# Fitting an antibody to Stage III sporulation protein AB

How can one binder suit a surface where greasy side chains, exposed backbone and charges of both signs lie close together? That is the problem posed by a patch of helices and loops on Stage III sporulation protein AB from Bacillota.

Target sequence: MLRVAGACLILSASSLLGVQKSRQFTKRIEQLQELQRIVLLIQGEILYKNAALPEALRSSAGKVKVPFDSFLRQTAGRADAFDGVRFSDLFETEIKEQLKGTALTKEDKEEFARFGESLGYLDVEMQKNAMKLYLKELEQKIEYLQKEIPQKRKLYQSLGVMGGIFLLILLWQ

Starting antibody Fv: VH: QVQLQQWGAGLLKPSETLSLTCAVYGGSLRGYFLSWIRQPPGKGLEWIGEINHKGKTNYNPSLKSRVTMSVDTSKNQFSLKVSSVTAADTAVYFCARREQFDVSGIVWGKGTTVTVSS VL: QSVLTQPPSASGTPGQRVSISCSGSSSNIGRSFVWWYQQLPGTAPKLLIFGNSYRPSGVPDRFSGSKSGTSASLAISGLRSEDEADYYCAARDRTKKIWVFGTGTKVTVL

Co-folded model of the target and the binder:
């Protein structure tokens, strides 16, 4: 009676850990898609509306999810303040501070920081090419990861269940 | 059309203080990095440092102990001082104005030759 | 103190292609864009290439730039006698937050 109840709890907890790992993988893809939205919104503001960079960042912030909205607002505010910090440096600092709790990997953030360096130049052709390149890189990464979702979900859920079963066998003895 | 004019003492003795001034015509100091770069005879360019219109500075670490830069927004000017000069400080000194977001809009002064006698 | 390494000289005959290398590190060329300046004798440097490969208005298309890893290259195709000058690369060092210049290359037209 007590052993059956304990076995159910162990199996449920292990399976839930597997599901949580699966959700982190999905969360990363959603956040990469949000970066893609950010670039597209900035592109519209700069290339078609001729907005200045701080204004483009601020306008885009109202159209994106937490924590990317605060990242964009903080970056725009620092760019307007001109405290003698280069835009590329303040962009990278705000990534580290505002996006630290995201599912994005270190490499994802570094690629985004390199994109931010290109935004700091006032040459329209350079900004246009940087947005085109980064959007293409994001699209390819998202497509690759999306092919992996069914396999990764299955794997983590199976490992959670099998791990729980293995633990029950060990403890039952 | 933005132009930079620079001036200062061209001949110094060792241990004296080098002082150069750069004025910006046809443009603003606000929103720009204001730089000094030097070039010893027959050698390459060396970045000395930069200052913004609020007076915030950033210096080349190799020169930091001897360098002071200042800005006078009322005169649209910025200045360089290098203390305790030696013959190694003999060079052509350039001022430059660079845009806040981008370096593609750099404007150079014509240069001031500074000679430190032995 | 930090410098980008360039060959001290390069030469060619009119119409030839000349390439100038610029070697840096992961903290400068590896993490930031490369700029190229042309300096004619007795004058201030003139911006030739920005953002690794872009030409400002008024710079002939025979000048081209590229970057790979921690190195960059400036190429002059169709060399002309007026291209005889000193050429400098430049990059920002993202760790030290300073500007660093190359050692300079004197291009001679034979």

Residues are numbered sequentially along each chain, not by an antibody scheme. Every structure and every effect on binding described here comes from computation rather than experiment. Each mutant is made from, and compared with, the working design, meaning the best so far. At first this is the starting antibody, which cannot be placed reliably on the target.

## Mutant 1

What does heavy-chain p.Asn52Val do in CDR-H2?

Result: Computed binding goes up sharply, and this becomes the working design. The antibody now has a defined position, with heavy-chain Val52 against target loop residues Phe82 and Gly84. A small hydrophobic side chain probably suits that ring and bare glycine better than a polar amide.

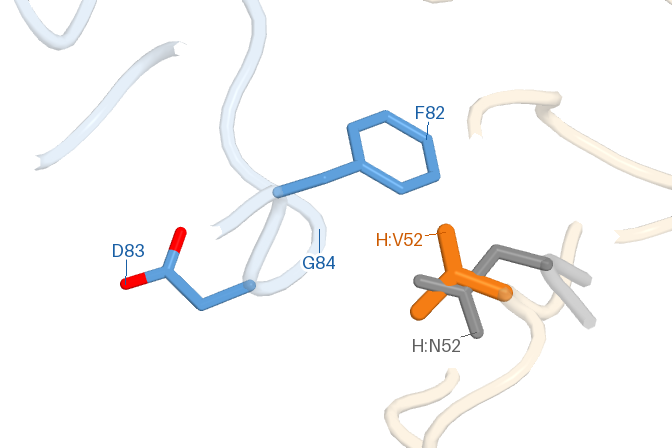
Heavy-chain p.Asn52Val, with the old side chain gray, the new one orange, and target Phe82, Asp83 and Gly84 blue. Dashes in these pictures mark polar contacts in a single prediction; the description keeps to bonds found in a majority of the models.

## Mutant 2

What follows from heavy-chain p.Val52Ser with light-chain p.Arg92Trp/p.Trp99Thr?

Result: The predicted effect is strongly negative, and no reliable placement remains. Serine gives up valine's hydrophobic surface. In CDR-L3, both original residues lie against target Arg86, and light-chain Arg92 forms a salt bridge with target Asp89 that tryptophan cannot make. Any of these changes could be responsible.

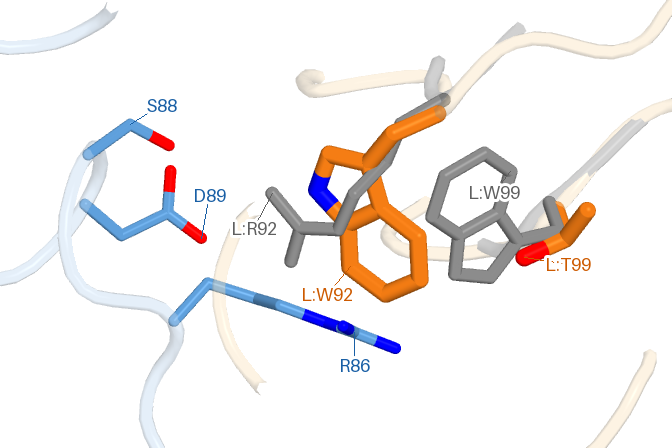
Light-chain p.Arg92Trp/p.Trp99Thr overlaid on the working design's pose, near target Arg86 and Asp89.

## Mutant 3

How does heavy-chain p.Phe33Leu/p.Asp102Pro fare with light-chain p.Tyr54Leu?

Result: The mutant is predicted to bind far more weakly, and its position is uncertain. In the working design, heavy-chain Phe33 covers target Phe82, Gly84 and Arg86, heavy-chain Asp102 grazes target Gly120, and light-chain Tyr54 meets target Met126. Losing two rings may cost packing, and proline may distort CDR-H3.

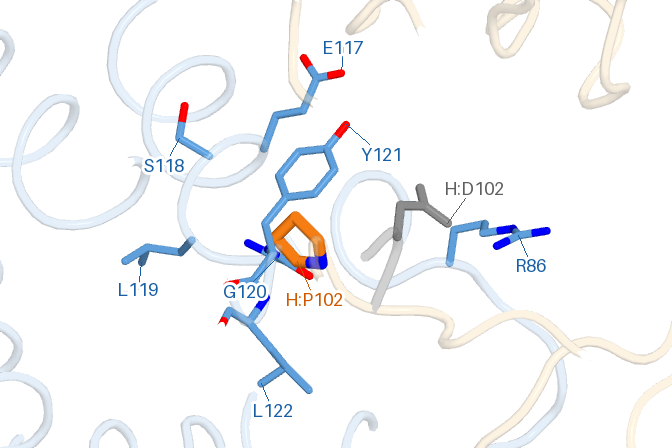
Heavy-chain p.Asp102Pro overlaid on the working design's pose, near target Gly120, Tyr121 and Leu122.

## Mutant 4

What is the effect of heavy-chain p.Val52Tyr/p.Val103Ile?

Result: Computed binding goes down steeply, leaving no dependable structure. Both edits enlarge valines that already meet the target, heavy-chain Val52 at Phe82 and Gly84, and heavy-chain Val103 at Tyr121. Crowding is plausible at either spot.

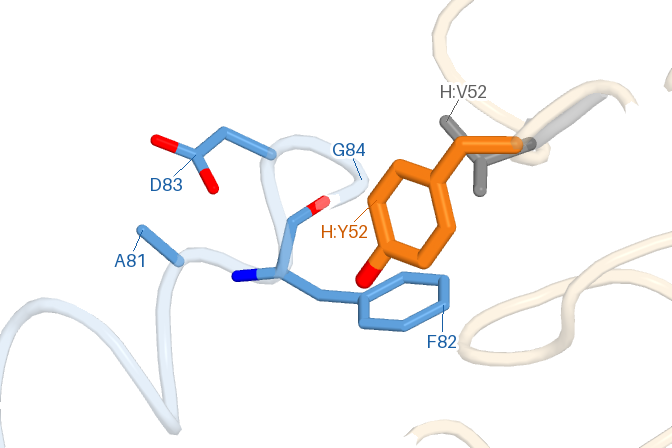
Heavy-chain p.Val52Tyr overlaid on the working design's pose, near target Phe82 and Gly84.

## Mutant 5

What happens with heavy-chain p.Phe101Met and light-chain p.Ser32Lys?

Result: The pair is predicted to destabilize the complex greatly, and the new contacts cannot be assigned. Heavy-chain Phe101 of CDR-H3 nestles among target Leu53, Pro54, Phe87, Gly120 and Leu122, a hydrophobic cluster that flexible methionine may fill less well. Light-chain Ser32 only brushes target Glu117, but its replacement could also contribute.

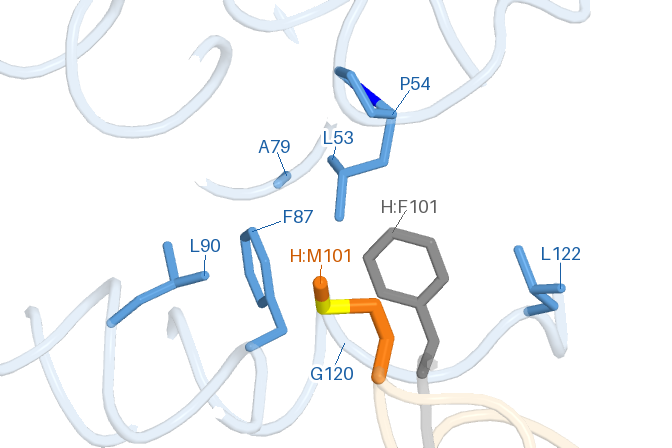
Heavy-chain p.Phe101Met overlaid on the working design's pose, among target Leu53, Pro54, Phe87 and Leu122.

## Mutant 6

How does the complex respond to heavy-chain p.Phe101Tyr with light-chain p.Tyr54Glu?

Result: The predicted effect is large and negative. Heavy-chain Tyr101 stays in the cluster but loses target Pro54, and heavy-chain Gln100 loses its hydrogen bond to the backbone of target Ala79. Light-chain Glu54 still meets target Met126 but brings negative charge near target Asp123. Both an awkward hydroxyl and repulsion may matter.

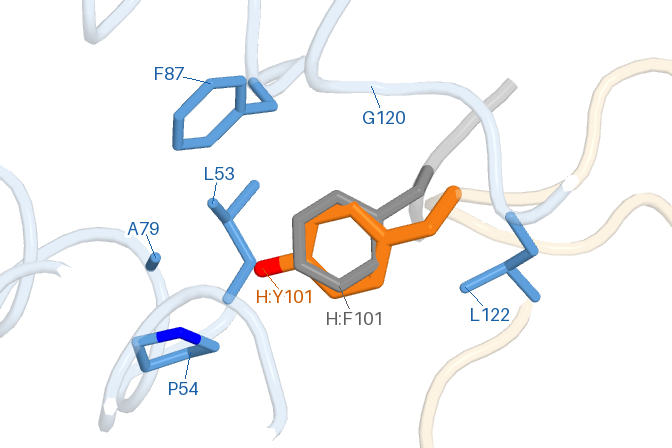
Heavy-chain p.Phe101Tyr among target Leu53, Pro54, Ala79 and Phe87.

## Mutant 7

What does light-chain p.Phe33Leu/p.Lys97Tyr do?

Result: This mutant is predicted to bind much more weakly. Light-chain Phe33 spans target Glu117, Ser118 and Tyr121, whereas leucine keeps only Glu117, adding a hydrogen bond from its own backbone. Light-chain Tyr97 meets target Asp89 more fully than lysine does, and heavy-chain Phe33 gains target Val85, but heavy-chain Gln100 loses its bond to target Ala79. The losses apparently outweigh the gains.

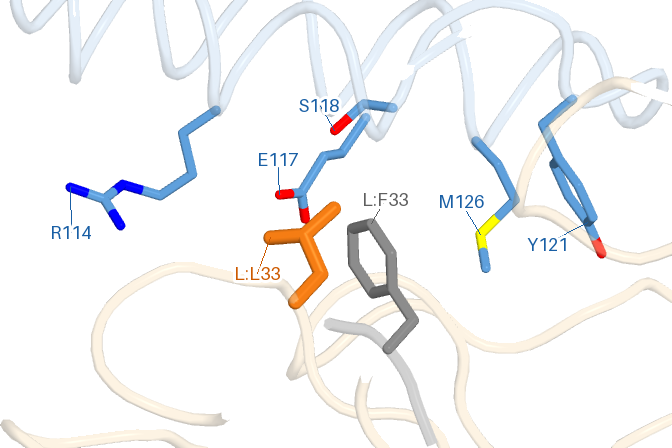
Light-chain p.Phe33Leu beside target Glu117, Ser118 and Tyr121.

## Mutant 8

What comes of heavy-chain p.Phe101Tyr/p.Asp102Arg in CDR-H3?

Result: Computed binding drops a long way, and the pose becomes unreliable. Tyrosine adds a polar group to the ring that occupies the hydrophobic cluster, while arginine adds bulk and reverses a charge near target Gly120. Both mutants carrying this tyrosine fare badly, though neither isolates it.

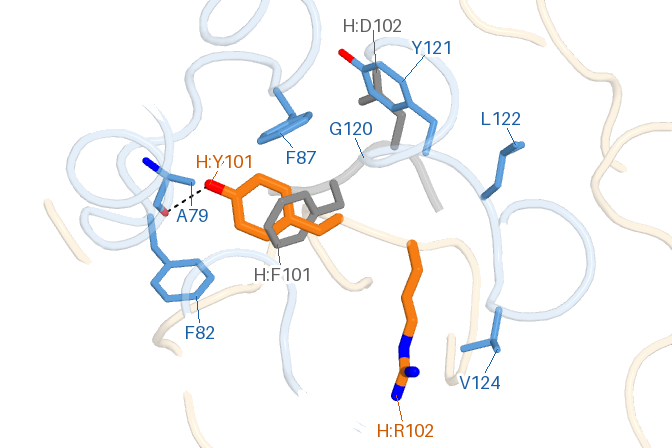
Heavy-chain p.Phe101Tyr/p.Asp102Arg with target Phe87, Gly120, Tyr121 and Leu122.

## Mutant 9

What does heavy-chain p.Tyr32His do in CDR-H1?

Result: Predicted binding is essentially unchanged, and the edit is not kept. Either ring only skims target Phe82, which suggests that the interface depends little on the choice.

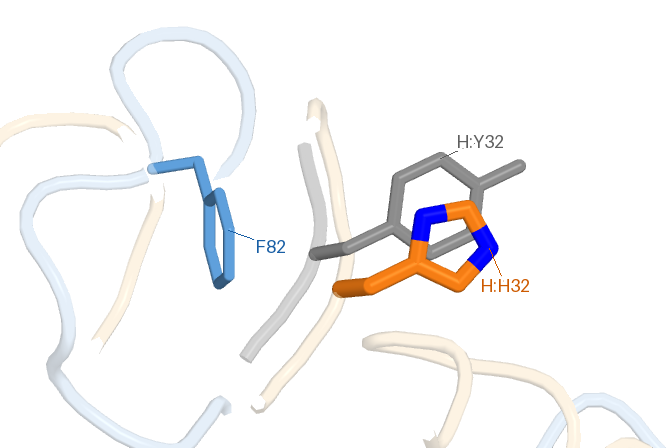
Heavy-chain p.Tyr32His beside target Phe82.

## Mutant 10

How does heavy-chain p.Glu50Asp fare with light-chain p.Tyr54Leu/p.Arg94Gln?

Result: The edits are predicted to destabilize the complex severely, with no trustworthy placement. In the working design, heavy-chain Glu50 forms a salt bridge with target Arg86, and light-chain Arg94 pairs with target Asp89, Glu92 and Glu117. Aspartate may be too short, glutamine lacks the charge, and leucine may cover target Met126 less well.

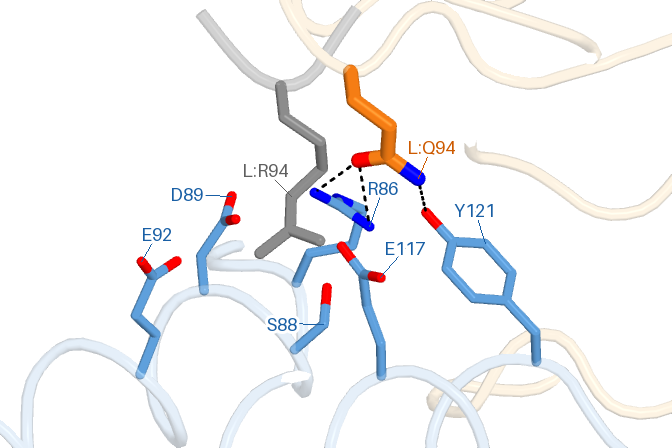
Light-chain p.Arg94Gln overlaid on the working design's pose, near target Asp89, Glu92 and Glu117.

## Mutant 11

What happens with heavy-chain p.Lys56Arg and light-chain p.Gly51Ile?

Result: Much weaker binding is predicted, and the antibody's position is unresolved. Heavy-chain Lys56 rests on target Gly84, and light-chain Gly51 just reaches target Met126. Added bulk may interfere, but these modest contacts do not explain so large a drop.

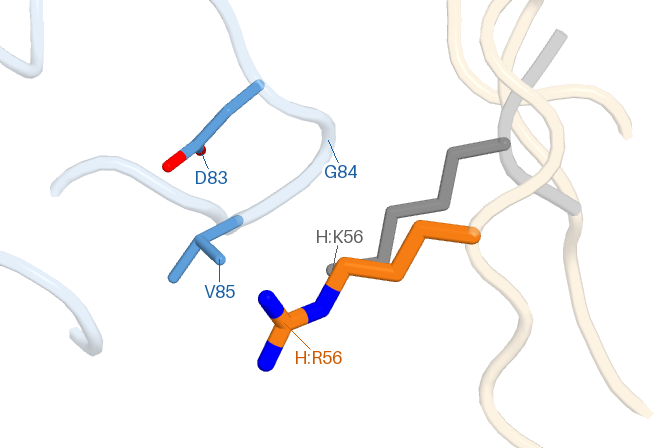
Heavy-chain p.Lys56Arg overlaid on the working design's pose, near target Asp83, Gly84 and Val85.

## Mutant 12

What is the effect of heavy-chain p.Gly31Asn/p.Tyr32His/p.Arg98Thr?

Result: The mutant is predicted to bind far more tightly, and all three edits enter the working design. Heavy-chain positions 31 and 32 only graze target Phe82, before and after. Heavy-chain Arg98 holds a positive charge near target Arg86, whereas neutral threonine merely brushes it. Elsewhere, heavy-chain Asp102 gains contact with target Asp123, and light-chain Phe50 and Tyr54 with target Leu122. Relief of repulsion is a likely explanation, although the threonine is not tested alone.

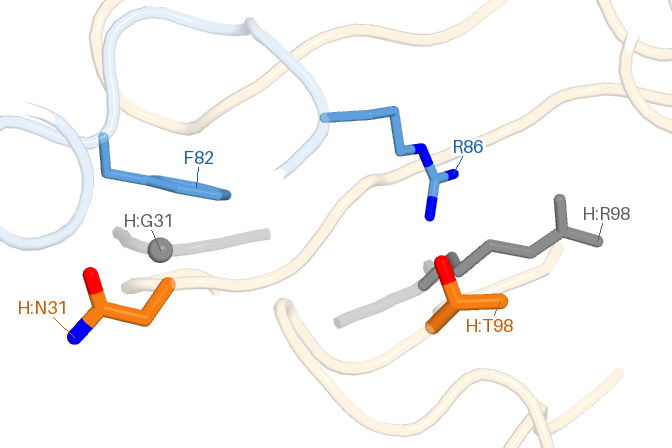
Heavy-chain p.Gly31Asn/p.Arg98Thr with target Phe82 and Arg86.

## Mutant 13

What follows from heavy-chain p.Phe33Tyr/p.Val52Asn/p.Val103Pro?

Result: The predicted effect is strongly negative, and the complex cannot be modelled with confidence. The first two edits add polarity beside target Phe82 and Gly84. Heavy-chain Val103 lies against target Tyr121 and shares a backbone hydrogen bond with it, which proline, rigid and lacking an amide hydrogen, could disrupt.

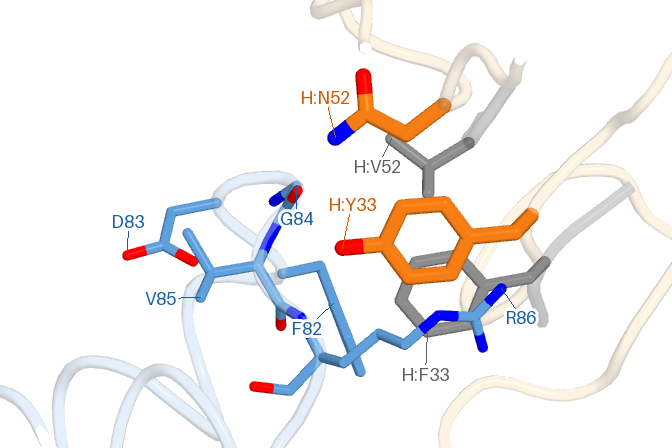
Heavy-chain p.Phe33Tyr/p.Val52Asn beside target Phe82, Gly84 and Arg86.

## Mutant 14

How does the complex respond to heavy-chain p.Lys56Pro with light-chain p.Arg31Lys/p.Phe50Tyr?

Result: Computed binding goes down sharply. Heavy-chain Pro56 keeps target Gly84 but loses Asp83. Light-chain Lys31 gives up arginine's salt bridge to target Glu92 and only skims Glu117. In the framework, light-chain Tyr50 trades target Leu122 for Tyr121 and hydrogen-bonds to Asp123.

Heavy-chain Asn31 and Phe101 gain packing, but heavy-chain Asp102 leaves target Asp123, and heavy-chain Lys54 and Gln100 lose their hydrogen bonds to the target backbone. The lost polar links may count for more than the new contacts.

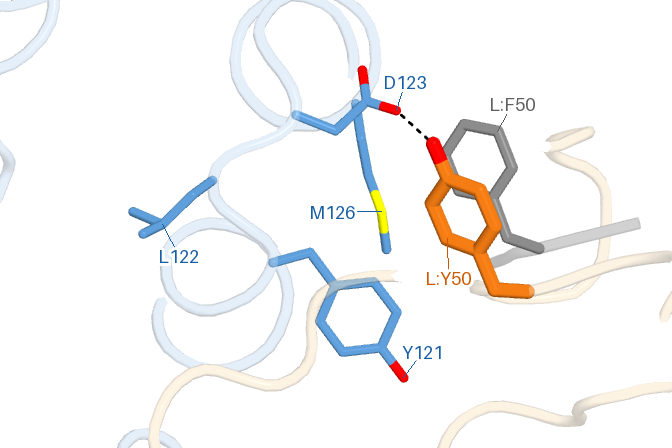
Light-chain p.Phe50Tyr among target Tyr121, Leu122, Asp123 and Met126.

## Mutant 15

What happens with heavy-chain p.Glu99Pro and light-chain p.Trp99Asp?

Result: The pair is predicted to stabilize the complex, and both edits are kept. Light-chain Trp99 leans on target Arg86 and Tyr121, whereas aspartate forms a salt bridge with that arginine. Heavy-chain Glu99 grazes target Arg86, and proline makes no lasting contact.

Heavy-chain Phe101 gains contact with target Gly120, while heavy-chain Asp102 gains a backbone hydrogen bond to that glycine and contact with target Leu122. Light-chain Phe50 loses target Asp123 and Met126, and light-chain Arg94 loses its bridge to target Glu117. The benefit may come from the new charge pair, a better-set CDR-H3, or both.

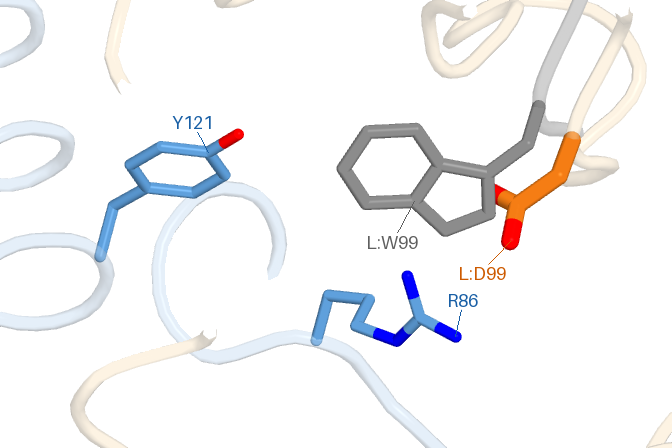
Light-chain p.Trp99Asp beside target Arg86 and Tyr121.

## The final design

Mutant 15 is the best overall and is predicted to bind far more tightly than the start. It carries heavy-chain p.Gly31Asn/p.Tyr32His/p.Asn52Val/p.Arg98Thr/p.Glu99Pro and light-chain p.Trp99Asp.

Final sequence: VH: QVQLQQWGAGLLKPSETLSLTCAVYGGSLRNHFLSWIRQPPGKGLEWIGEIVHKGKTNYNPSLKSRVTMSVDTSKNQFSLKVSSVTAADTAVYFCARTPQFDVSGIVWGKGTTVTVSS VL: QSVLTQPPSASGTPGQRVSISCSGSSSNIGRSFVWWYQQLPGTAPKLLIFGNSYRPSGVPDRFSGSKSGTSASLAISGLRSEDEADYYCAARDRTKKIDVFGTGTKVTVL

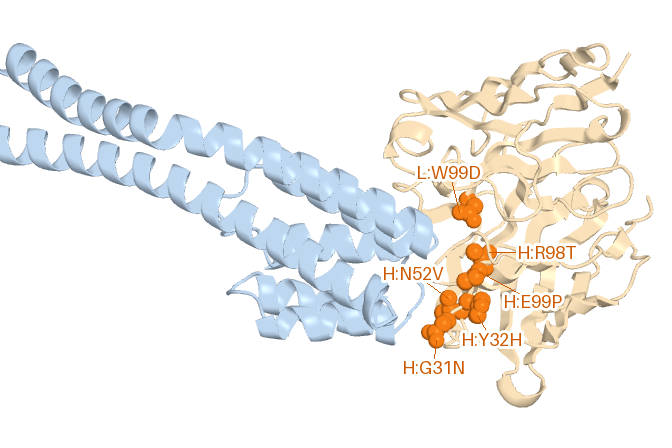
The whole final complex, with the target pale blue, the binder pale orange and side chains that differ from the start as orange spheres.

## What this target wants from a binder

The predictions favor hydrophobic side chains of the right size. At target Phe82 and Gly84, that means compact heavy-chain Val52, the only gain traced to a single edit, alongside aromatic heavy-chain Phe33. Heavy-chain Phe101 suits target Leu53, Pro54 and Phe87, while light-chain Phe33, Trp35, Phe50 and Tyr54 supply rings around target Tyr121, Leu122 and Met126.

They also favor matched charges. Target Arg86 pairs with acidic heavy-chain Glu50 and light-chain Asp99, with a neutral residue at heavy-chain position 98, although light-chain Arg92 is tolerated nearby. Target Asp89 and Glu92 are served by basic light-chain Arg31, Arg94 and Lys97. Hydrogen bonds to the target backbone complete the fit, from heavy-chain Lys54 and Gln100 to target Ala81 and Ala79, and from the backbone of heavy-chain Asp102 and Val103 to target Gly120 and Tyr121.

What to avoid is less certain, because every unfavorable mutant combines edits. The predictions lean against polar or bulky residues at heavy-chain position 52, replacing the interface phenylalanines, proline at heavy-chain positions 102 and 103, and shortening or neutralizing the side chains that form salt bridges.